The surface this nanobody covers is made largely of loops, with some strand and a little helix, and it mixes nonpolar side chains with polar and charged ones. It belongs to protein N-terminal glutamine amidohydrolase from Parasitengona, and the sequence shown may be just one domain.

Target: MSVTSFKALSIPNKSDCIYTDEENIWKLCEYIKNTDQLRDCYVVFISNDIQATAVFQSKNGSELNDCLVVWDYHVFLIYAPENEEPMVYDFDTRLPFPCTLREFVIRSLKSESMMRSEYHRLFRVIRGEDYLKSLSSDRSRMRTADGTWIKDPPPYPCILNKDGTNNLDDLISMDKKRCQIGEVINFETFQRLFLKSLVC

Starting nanobody: QVQLVESGGALVQPGGSLRLSCAASGFTLRRLNVRWYRQAPGKEREWVAGMYPVLGIISYEDSVKGRFTISRDDARNTVYLQMNSLKPEDTAVYYCNVDFRGEYWGQGTQVTVSS

The two are predicted to dock like this:
Amino acid sequence: MSVTSFKALSIPNKSDCIYTDEENIWKLCEYIKNTDQLRDCYVVFISNDIQATAVFQSKNGSELNDCLVVWDYHVFLIYAPENEEPMVYDFDTRLPFPCTLREFVIRSLKSESMMRSEYHRLFRVIRGEDYLKSLSSDRSRMRTADGTWIKDPPPYPCILNKDGTNNLDDLISMDKKRCQIGEVINFETFQRLFLKSLVC
Amino acid sequence: QVQLVESGGALVQPGGSLRLSCAASGFTLRRLNVRWYRQAPGKEREWVAGMYPVLGIISYEDSVKGRFTISRDDARNTVYLQMNSLKPEDTAVYYCNVDFRGEYWGQGTQVTVSS
Repeated sequence: MSVTSFKALSIPNKSDCIYTDEENIWKLCEYIKNTDQLRDCYVVFISNDIQATAVFQSKNGSELNDCLVVWDYHVFLIYAPENEEPMVYDFDTRLPFPCTLREFVIRSLKSESMMRSEYHRLFRVIRGEDYLKSLSSDRSRMRTADGTWIKDPPPYPCILNKDGTNNLDDLISMDKKRCQIGEVINFETFQRLFLKSLVC
Repeated sequence: QVQLVESGGALVQPGGSLRLSCAASGFTLRRLNVRWYRQAPGKEREWVAGMYPVLGIISYEDSVKGRFTISRDDARNTVYLQMNSLKPEDTAVYYCNVDFRGEYWGQGTQVTVSS
């Protein structure tokens, strides 16, 4: 007798998740930190060596070309409890929040045969517990050289570790020598790791 | 400062040619989607052409195919729209548009095709 049921993550108030991908995902992890669910969460930085990452079905994409955007990086969360279909929490997607990882791969990431090889994606996969301890961002990427904000910051403070150092660029980088937080994998390995066949 | 600036708009006779430029500062266009839109008086903004380097695609709206050509100069961080065989119905303000951490538009450049 087997009964499995999906139990969605509890979602923080929208007012606490109004800024960058990495901060919003950090806030999601923080909100669930005292639950057993965090242990099955993986924070994913998607980028590539040229920091030009294609994502489809984006709220920021025009309806042309299936709502395609090209970003320097993108961050989402996978909730992958054992014996259940993995779910994606992506604050920028036009797909449901959450959606299945299979739907996300098919519609948002798409096959790499559709794109030129220099744009093929790499994935930094970080356990949710490790992400809570690791992210430290001073929001410097959101300021121009003259100090003007590209996007006005929210009323809540930066997420800084005890050192107060900025490590966001290290997490975005797909160079394993630059940063050892989490594991950097290619799209084929990412799919094998998370898209297991559910065998009867 | 992150900025897109269109230029090259002018008054031209029917059948003439113009080349529009979209120059970026504060970020690199080379790998981004760059699109041209136009807006005629009293009409909604309409897509004209797009360059999608990730997909290796250049696309044109049907009414401009064969007359307009999008290209780029990576050294100058600039995208161009070459407009040939211009018609009075091509009269509009032309805008370039980029998606990168939000949607960016230039101020537009006026193209007028008139006898």

Residues are numbered sequentially along each chain, not by an antibody scheme. Every structure here is computed, and each change in binding reflects how a model judges that variant's interface, not a measurement. Mutations are always in the binder, and each trial is compared with the baseline, the best design so far.

The first trial combines R31K and N33F in CDR1 with Y104L in CDR3, and the calculation strongly disfavors it. R31 lies against target I50, A52 and Y119, while N33 and Y104 only graze the target. The variant cannot be placed reliably, so no single mutation can be blamed.

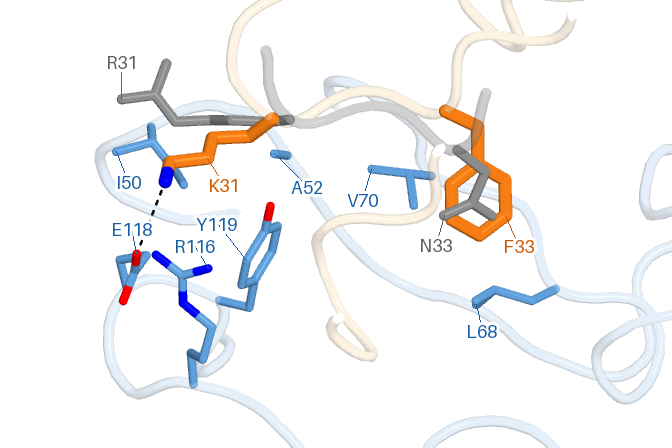
R31K and N33F near target I50, A52, V70 and Y119, with old side chains gray, new ones orange and target residues blue. These views use one predicted model apiece and draw its polar contacts as dashes; some don't hold up in repeat predictions, and the text doesn't count them.

Next come R31L, P53V in CDR2 and R101K in CDR3, together predicted to be harmful. R101 normally forms salt bridges with target D21 and D72. Lysine keeps the charge but has less reach and fewer hydrogen-bonding options. With three changes and an uncertain pose, the cause stays open.

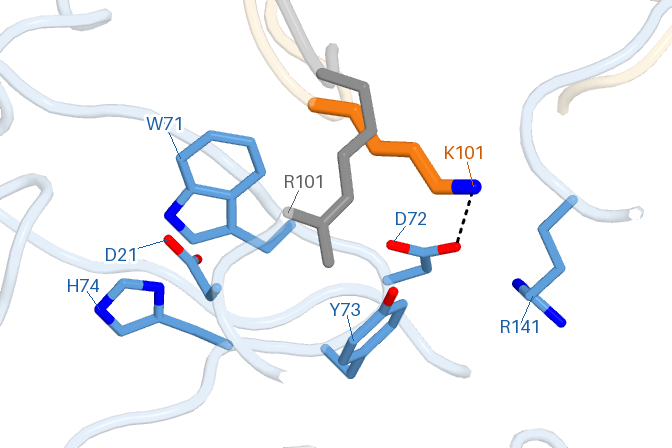
R101K with target D21, D72 and Y73.

Y52N, in CDR2, is heavily disfavored by the calculation. The tyrosine both rests on target N65 and hydrogen-bonds to it. Asparagine is probably too short to do the same, though the model offers no dependable pose to inspect.

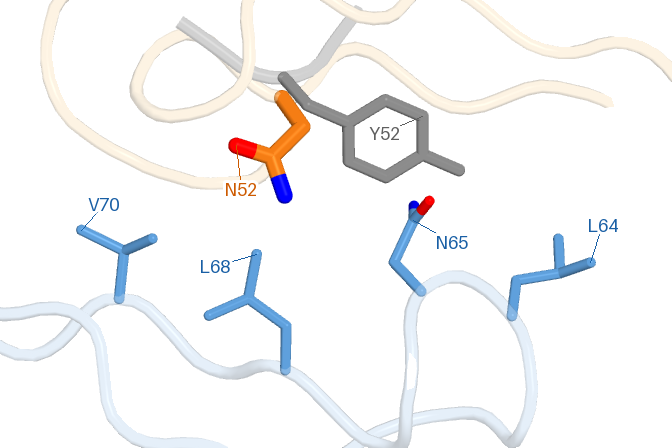
Y52N with target L64, N65 and L68.

R31Y is predicted to be very helpful and becomes the baseline. Tyrosine keeps the arginine's contacts with target I50, A52 and Y119, and its backbone gains a hydrogen bond to Y119, although binder V54 loses touch with target A54. An aromatic ring plausibly suits this mostly nonpolar patch better than a flexible, charged chain.

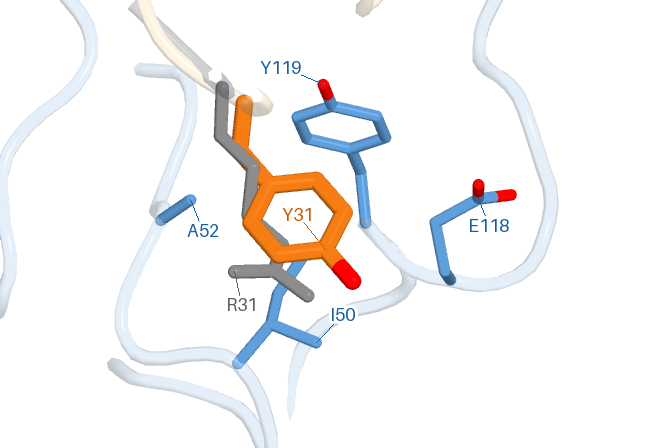
R31Y with target I50, A52 and Y119.

With L55F, in CDR2, the predicted effect is harmful. Leucine lies on target N65 and L68, whereas phenylalanine turns to F56, M114 and M115, and binder R101 exchanges target R141 for W71. These look like reasonable neighbors for a ring, so the contacts do not explain the loss.

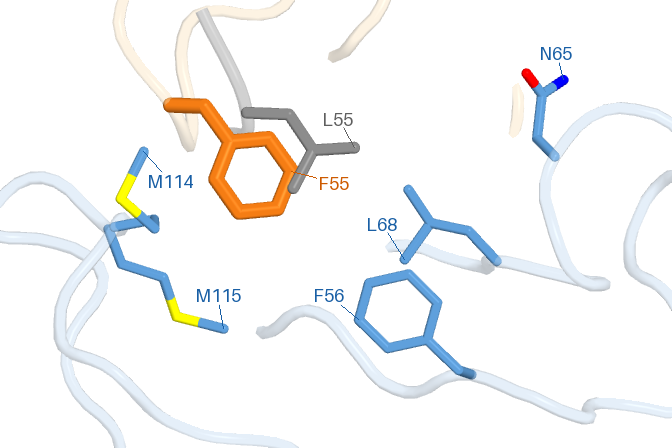
L55F with target F56, N65, L68, M114 and M115.

The calculation strongly disfavors R101Q. In this baseline the arginine forms a salt bridge with target D72 and hydrogen-bonds to the backbone of target R141, despite their like charges. Neutral glutamine cannot form a salt bridge, which may be why no convincing pose emerges.

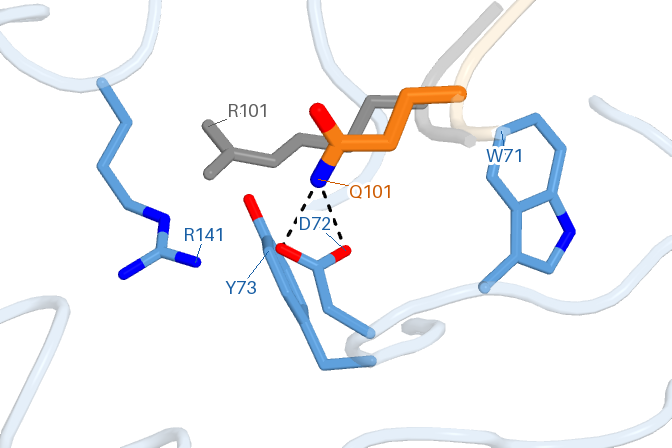
R101Q with target D72 and R141.

G102E, in CDR3, is predicted to be harmless but no improvement, so the baseline stands. Glycine brushes target W71, and glutamate only skims M142, I150 and K151. The added charge seems to find no firm partner.

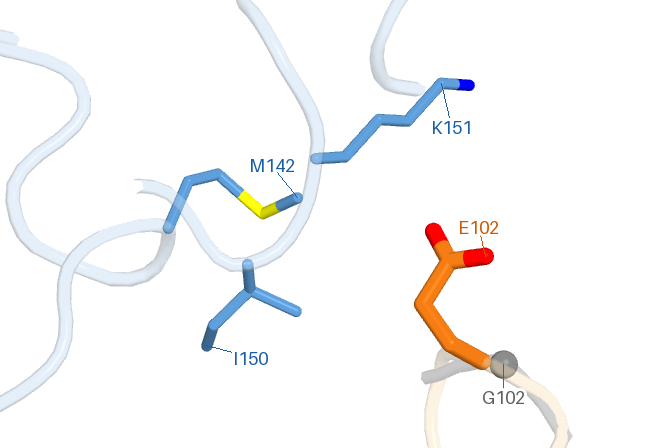
G102E with target M142, I150 and K151.

Together, N33I, P53E and V54I are disfavored by the calculation. I33 settles on target L68 and V70, E53 forms a salt bridge with R116, and I54 spreads over A54, V70, M115 and Y119. However, the backbone hydrogen bond from position 54 to target R116 disappears, as does R101's packing on target D72. Extra contacts need not make up for those they displace.

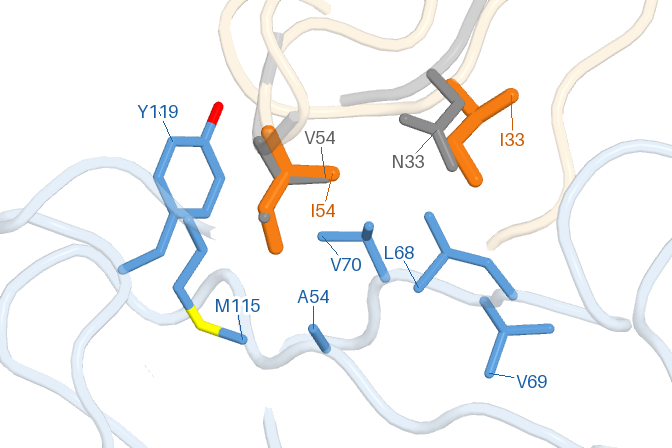
V54I and N33I with target A54, L68, V70, M115 and Y119.

Combining L55F, G102E and the CDR3 mutation E103Q is predicted to be helpful, and all three enter the baseline. F55 again moves to target F56, M114 and M115. E102 now rests on target N60, and Q103 reaches S62, where glutamate had no lasting contact. Binder R35 gains a hydrogen bond to target N65, and binder D99 pairs backbones with target V70.

Neither L55F nor G102E helped alone, so the gain may come from E103Q or from the combination. No trial separates these possibilities.

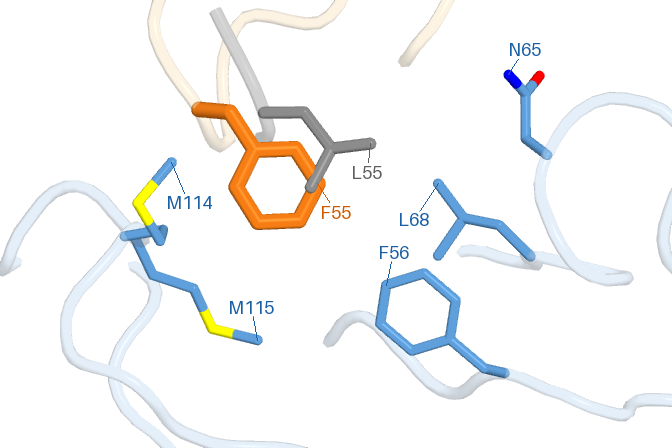
L55F with target F56, N65, L68, M114 and M115.

F55Y adds just a hydroxyl, and the calculation disfavors it. The ring keeps target F56, M114 and M115 as partners, but binder R35 loses its hydrogen bond to target N65. A polar tip may sit poorly among these nonpolar side chains.

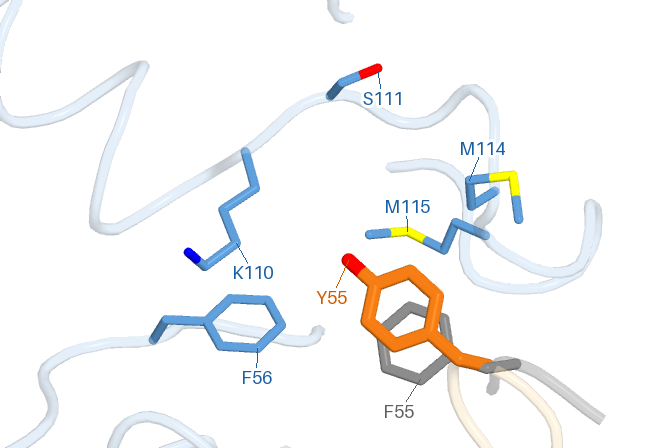
F55Y with target F56, M114 and M115.

For R101Y, the prediction is very harmful. Tyrosine still hydrogen-bonds to target N60 and makes a neutral hydrogen bond to D72, but the salt bridge and the packing on W71 are gone. So are the backbone bonds from binder positions 99 and 101 to target V70. As with glutamine, the result suggests that polarity cannot replace arginine's charge and reach.

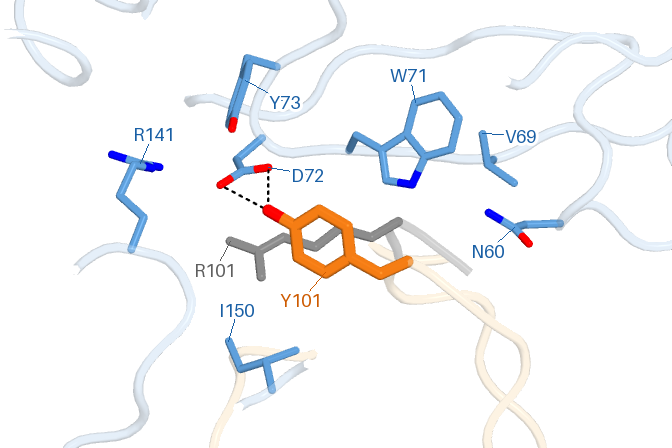
R101Y with target N60, W71 and D72.

F100V, in CDR3, is predicted to be harmful. Phenylalanine leans on target D72, while valine instead makes a backbone hydrogen bond to W71. R101 gains target D21 and Y73, but both CDR3 backbone bonds to target V70 break. The large ring may help seat the loop.

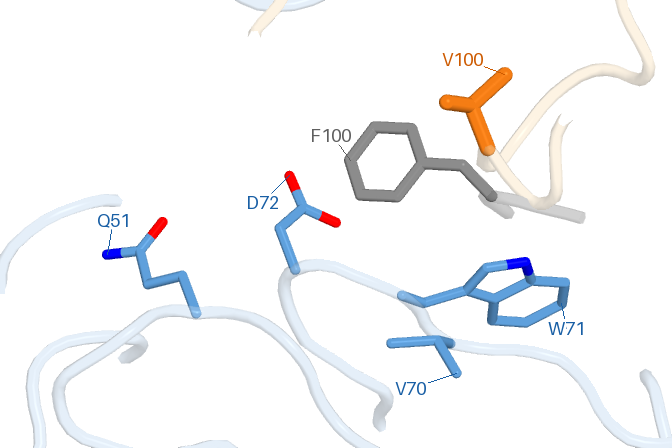
F100V with target V70, W71 and D72.

F55P is sharply disfavored by the calculation, and its pose is unresolved. Proline removes the ring that covers target F56, M114 and M115, and it also restricts the backbone. Either effect could unsettle CDR2.

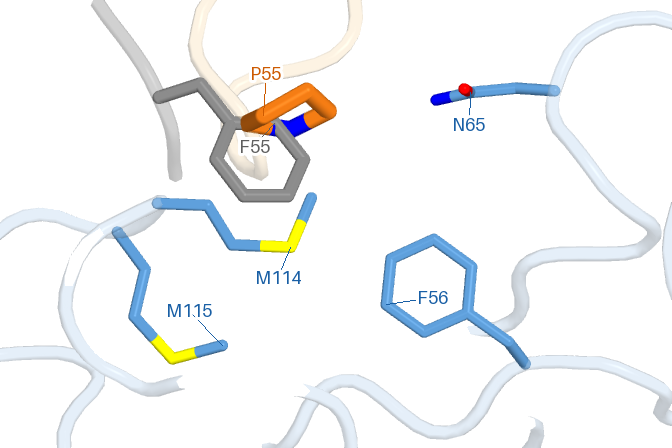
F55P with target F56, M114 and M115.

Q103L makes essentially no predicted difference and is not kept. Leucine lies against target S62 just as glutamine does, suggesting that the amide is dispensable here.

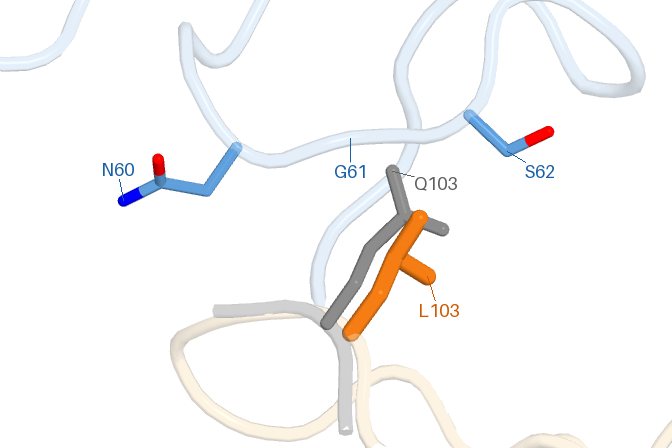
Q103L with target N60, G61 and S62.

N33F, now on its own, is predicted to be very harmful. Where asparagine lightly touches target L68 and V70, the ring presses on L68. The backbone hydrogen bonds from binder Y31 to target Y119 and from binder D99 to target V70 are both lost, as if the added bulk pushes neighboring parts of the binder out of place.

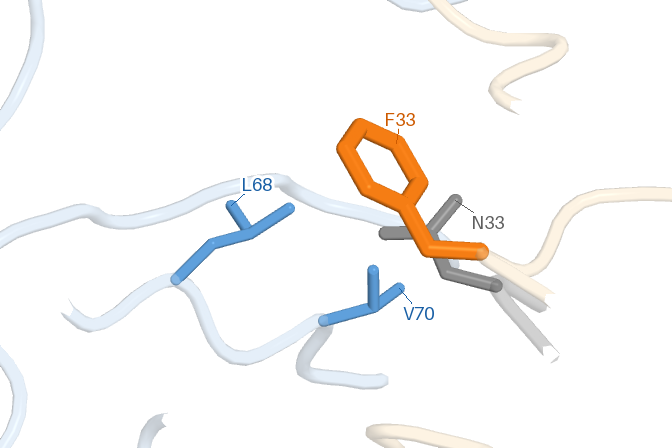
N33F with target L68 and V70.

L32H in CDR1, made with Y52A and F100H, is strongly disfavored by the calculation. H32 stays on target V70, but A52 in the binder no longer reaches target N65, and H100 only grazes the surface around D72. R35's hydrogen bond and both CDR3 backbone bonds to target V70 also vanish. Any of the three mutations could contribute.

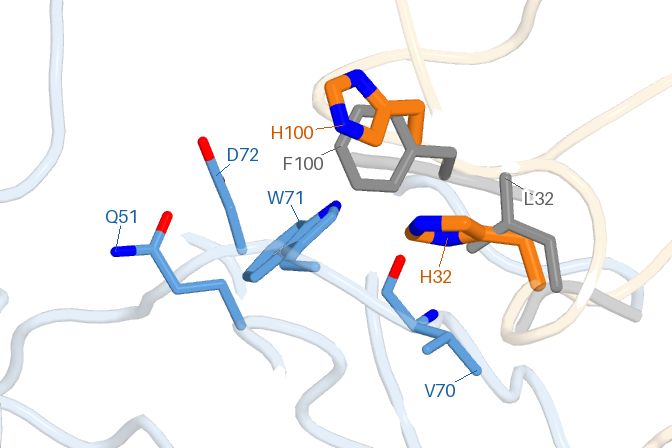
F100H and L32H with target V70, W71 and D72.

The calculation favors N33V, which joins the baseline. Like asparagine, valine makes only light contact with target L68 and V70, and the visible changes lie elsewhere. Binder D99 trades its backbone bond to target V70 for contacts with G61 and S62, F100 gains a backbone hydrogen bond to target W71, and F55 leaves target F56. A compact nonpolar residue may suit this spot without crowding it, though its own contacts do not explain the gain.

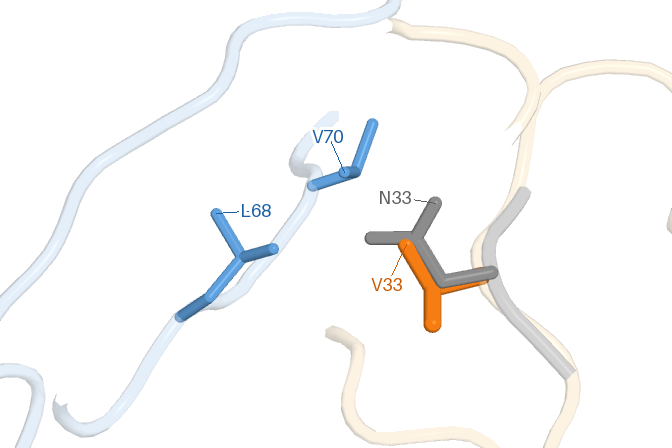
N33V with target L68 and V70.

Tried on this baseline, Y52N is again predicted to be harmful, though less severely. Asparagine scarcely reaches target N65 and L68, so tyrosine's hydrogen bond and packing are lost, and binder D99 lets go of target G61 and S62. New CDR2 contacts with target A54, F56 and Y119 apparently do not compensate.

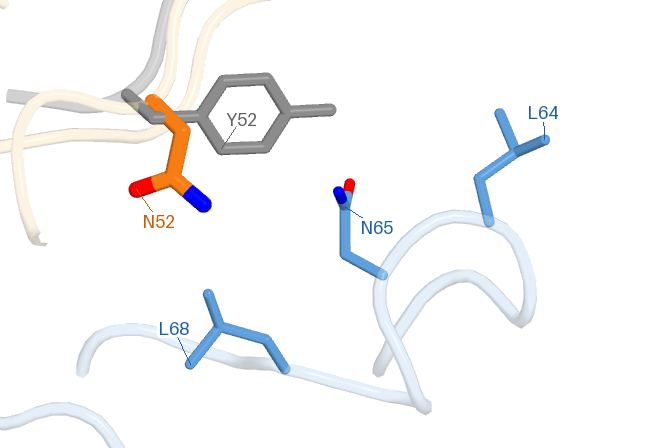
Y52N with target L64, N65 and L68.

The best design overall carries R31Y, N33V, L55F, G102E and E103Q. The calculation favors it strongly over the start and models its interface with confidence.

Final nanobody: QVQLVESGGALVQPGGSLRLSCAASGFTLRYLVVRWYRQAPGKEREWVAGMYPVFGIISYEDSVKGRFTISRDDARNTVYLQMNSLKPEDTAVYYCNVDFREQYWGQGTQVTVSS

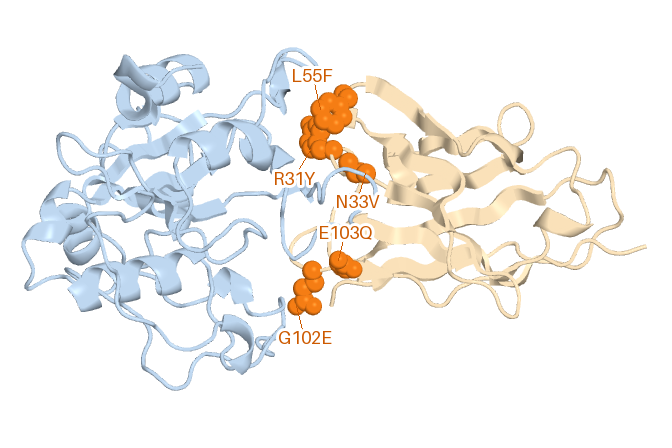
The whole final complex, with the target pale blue, the binder pale orange and side chains that differ from the start as orange spheres.

For this target, the predictions favor tyrosine at binder position 31, against target I50, A52 and Y119, the largest gain traced to one mutation. They also favor a tyrosine at 52 that reaches target N65, phenylalanine at 100 along target V70 to D72, and arginine at 101 to pair with target D72. Position 33 does best with small, nonpolar valine. Phenylalanine at 55 fits against target M114 and M115, but is favored over leucine only alongside the mutations at 102 and 103, positions that each tolerate some change.

The modelled interface also rests on binder L32 against target V70, framework W47 against L64, R35 against N65, V54 against M115, R116 and Y119, and D99 against G61 and S62, although none of these is tested alone. The predictions argue against a bulky ring at 33, tyrosine or proline at 55, a smaller side chain at 52 or 100, and loss of the positive charge at 101.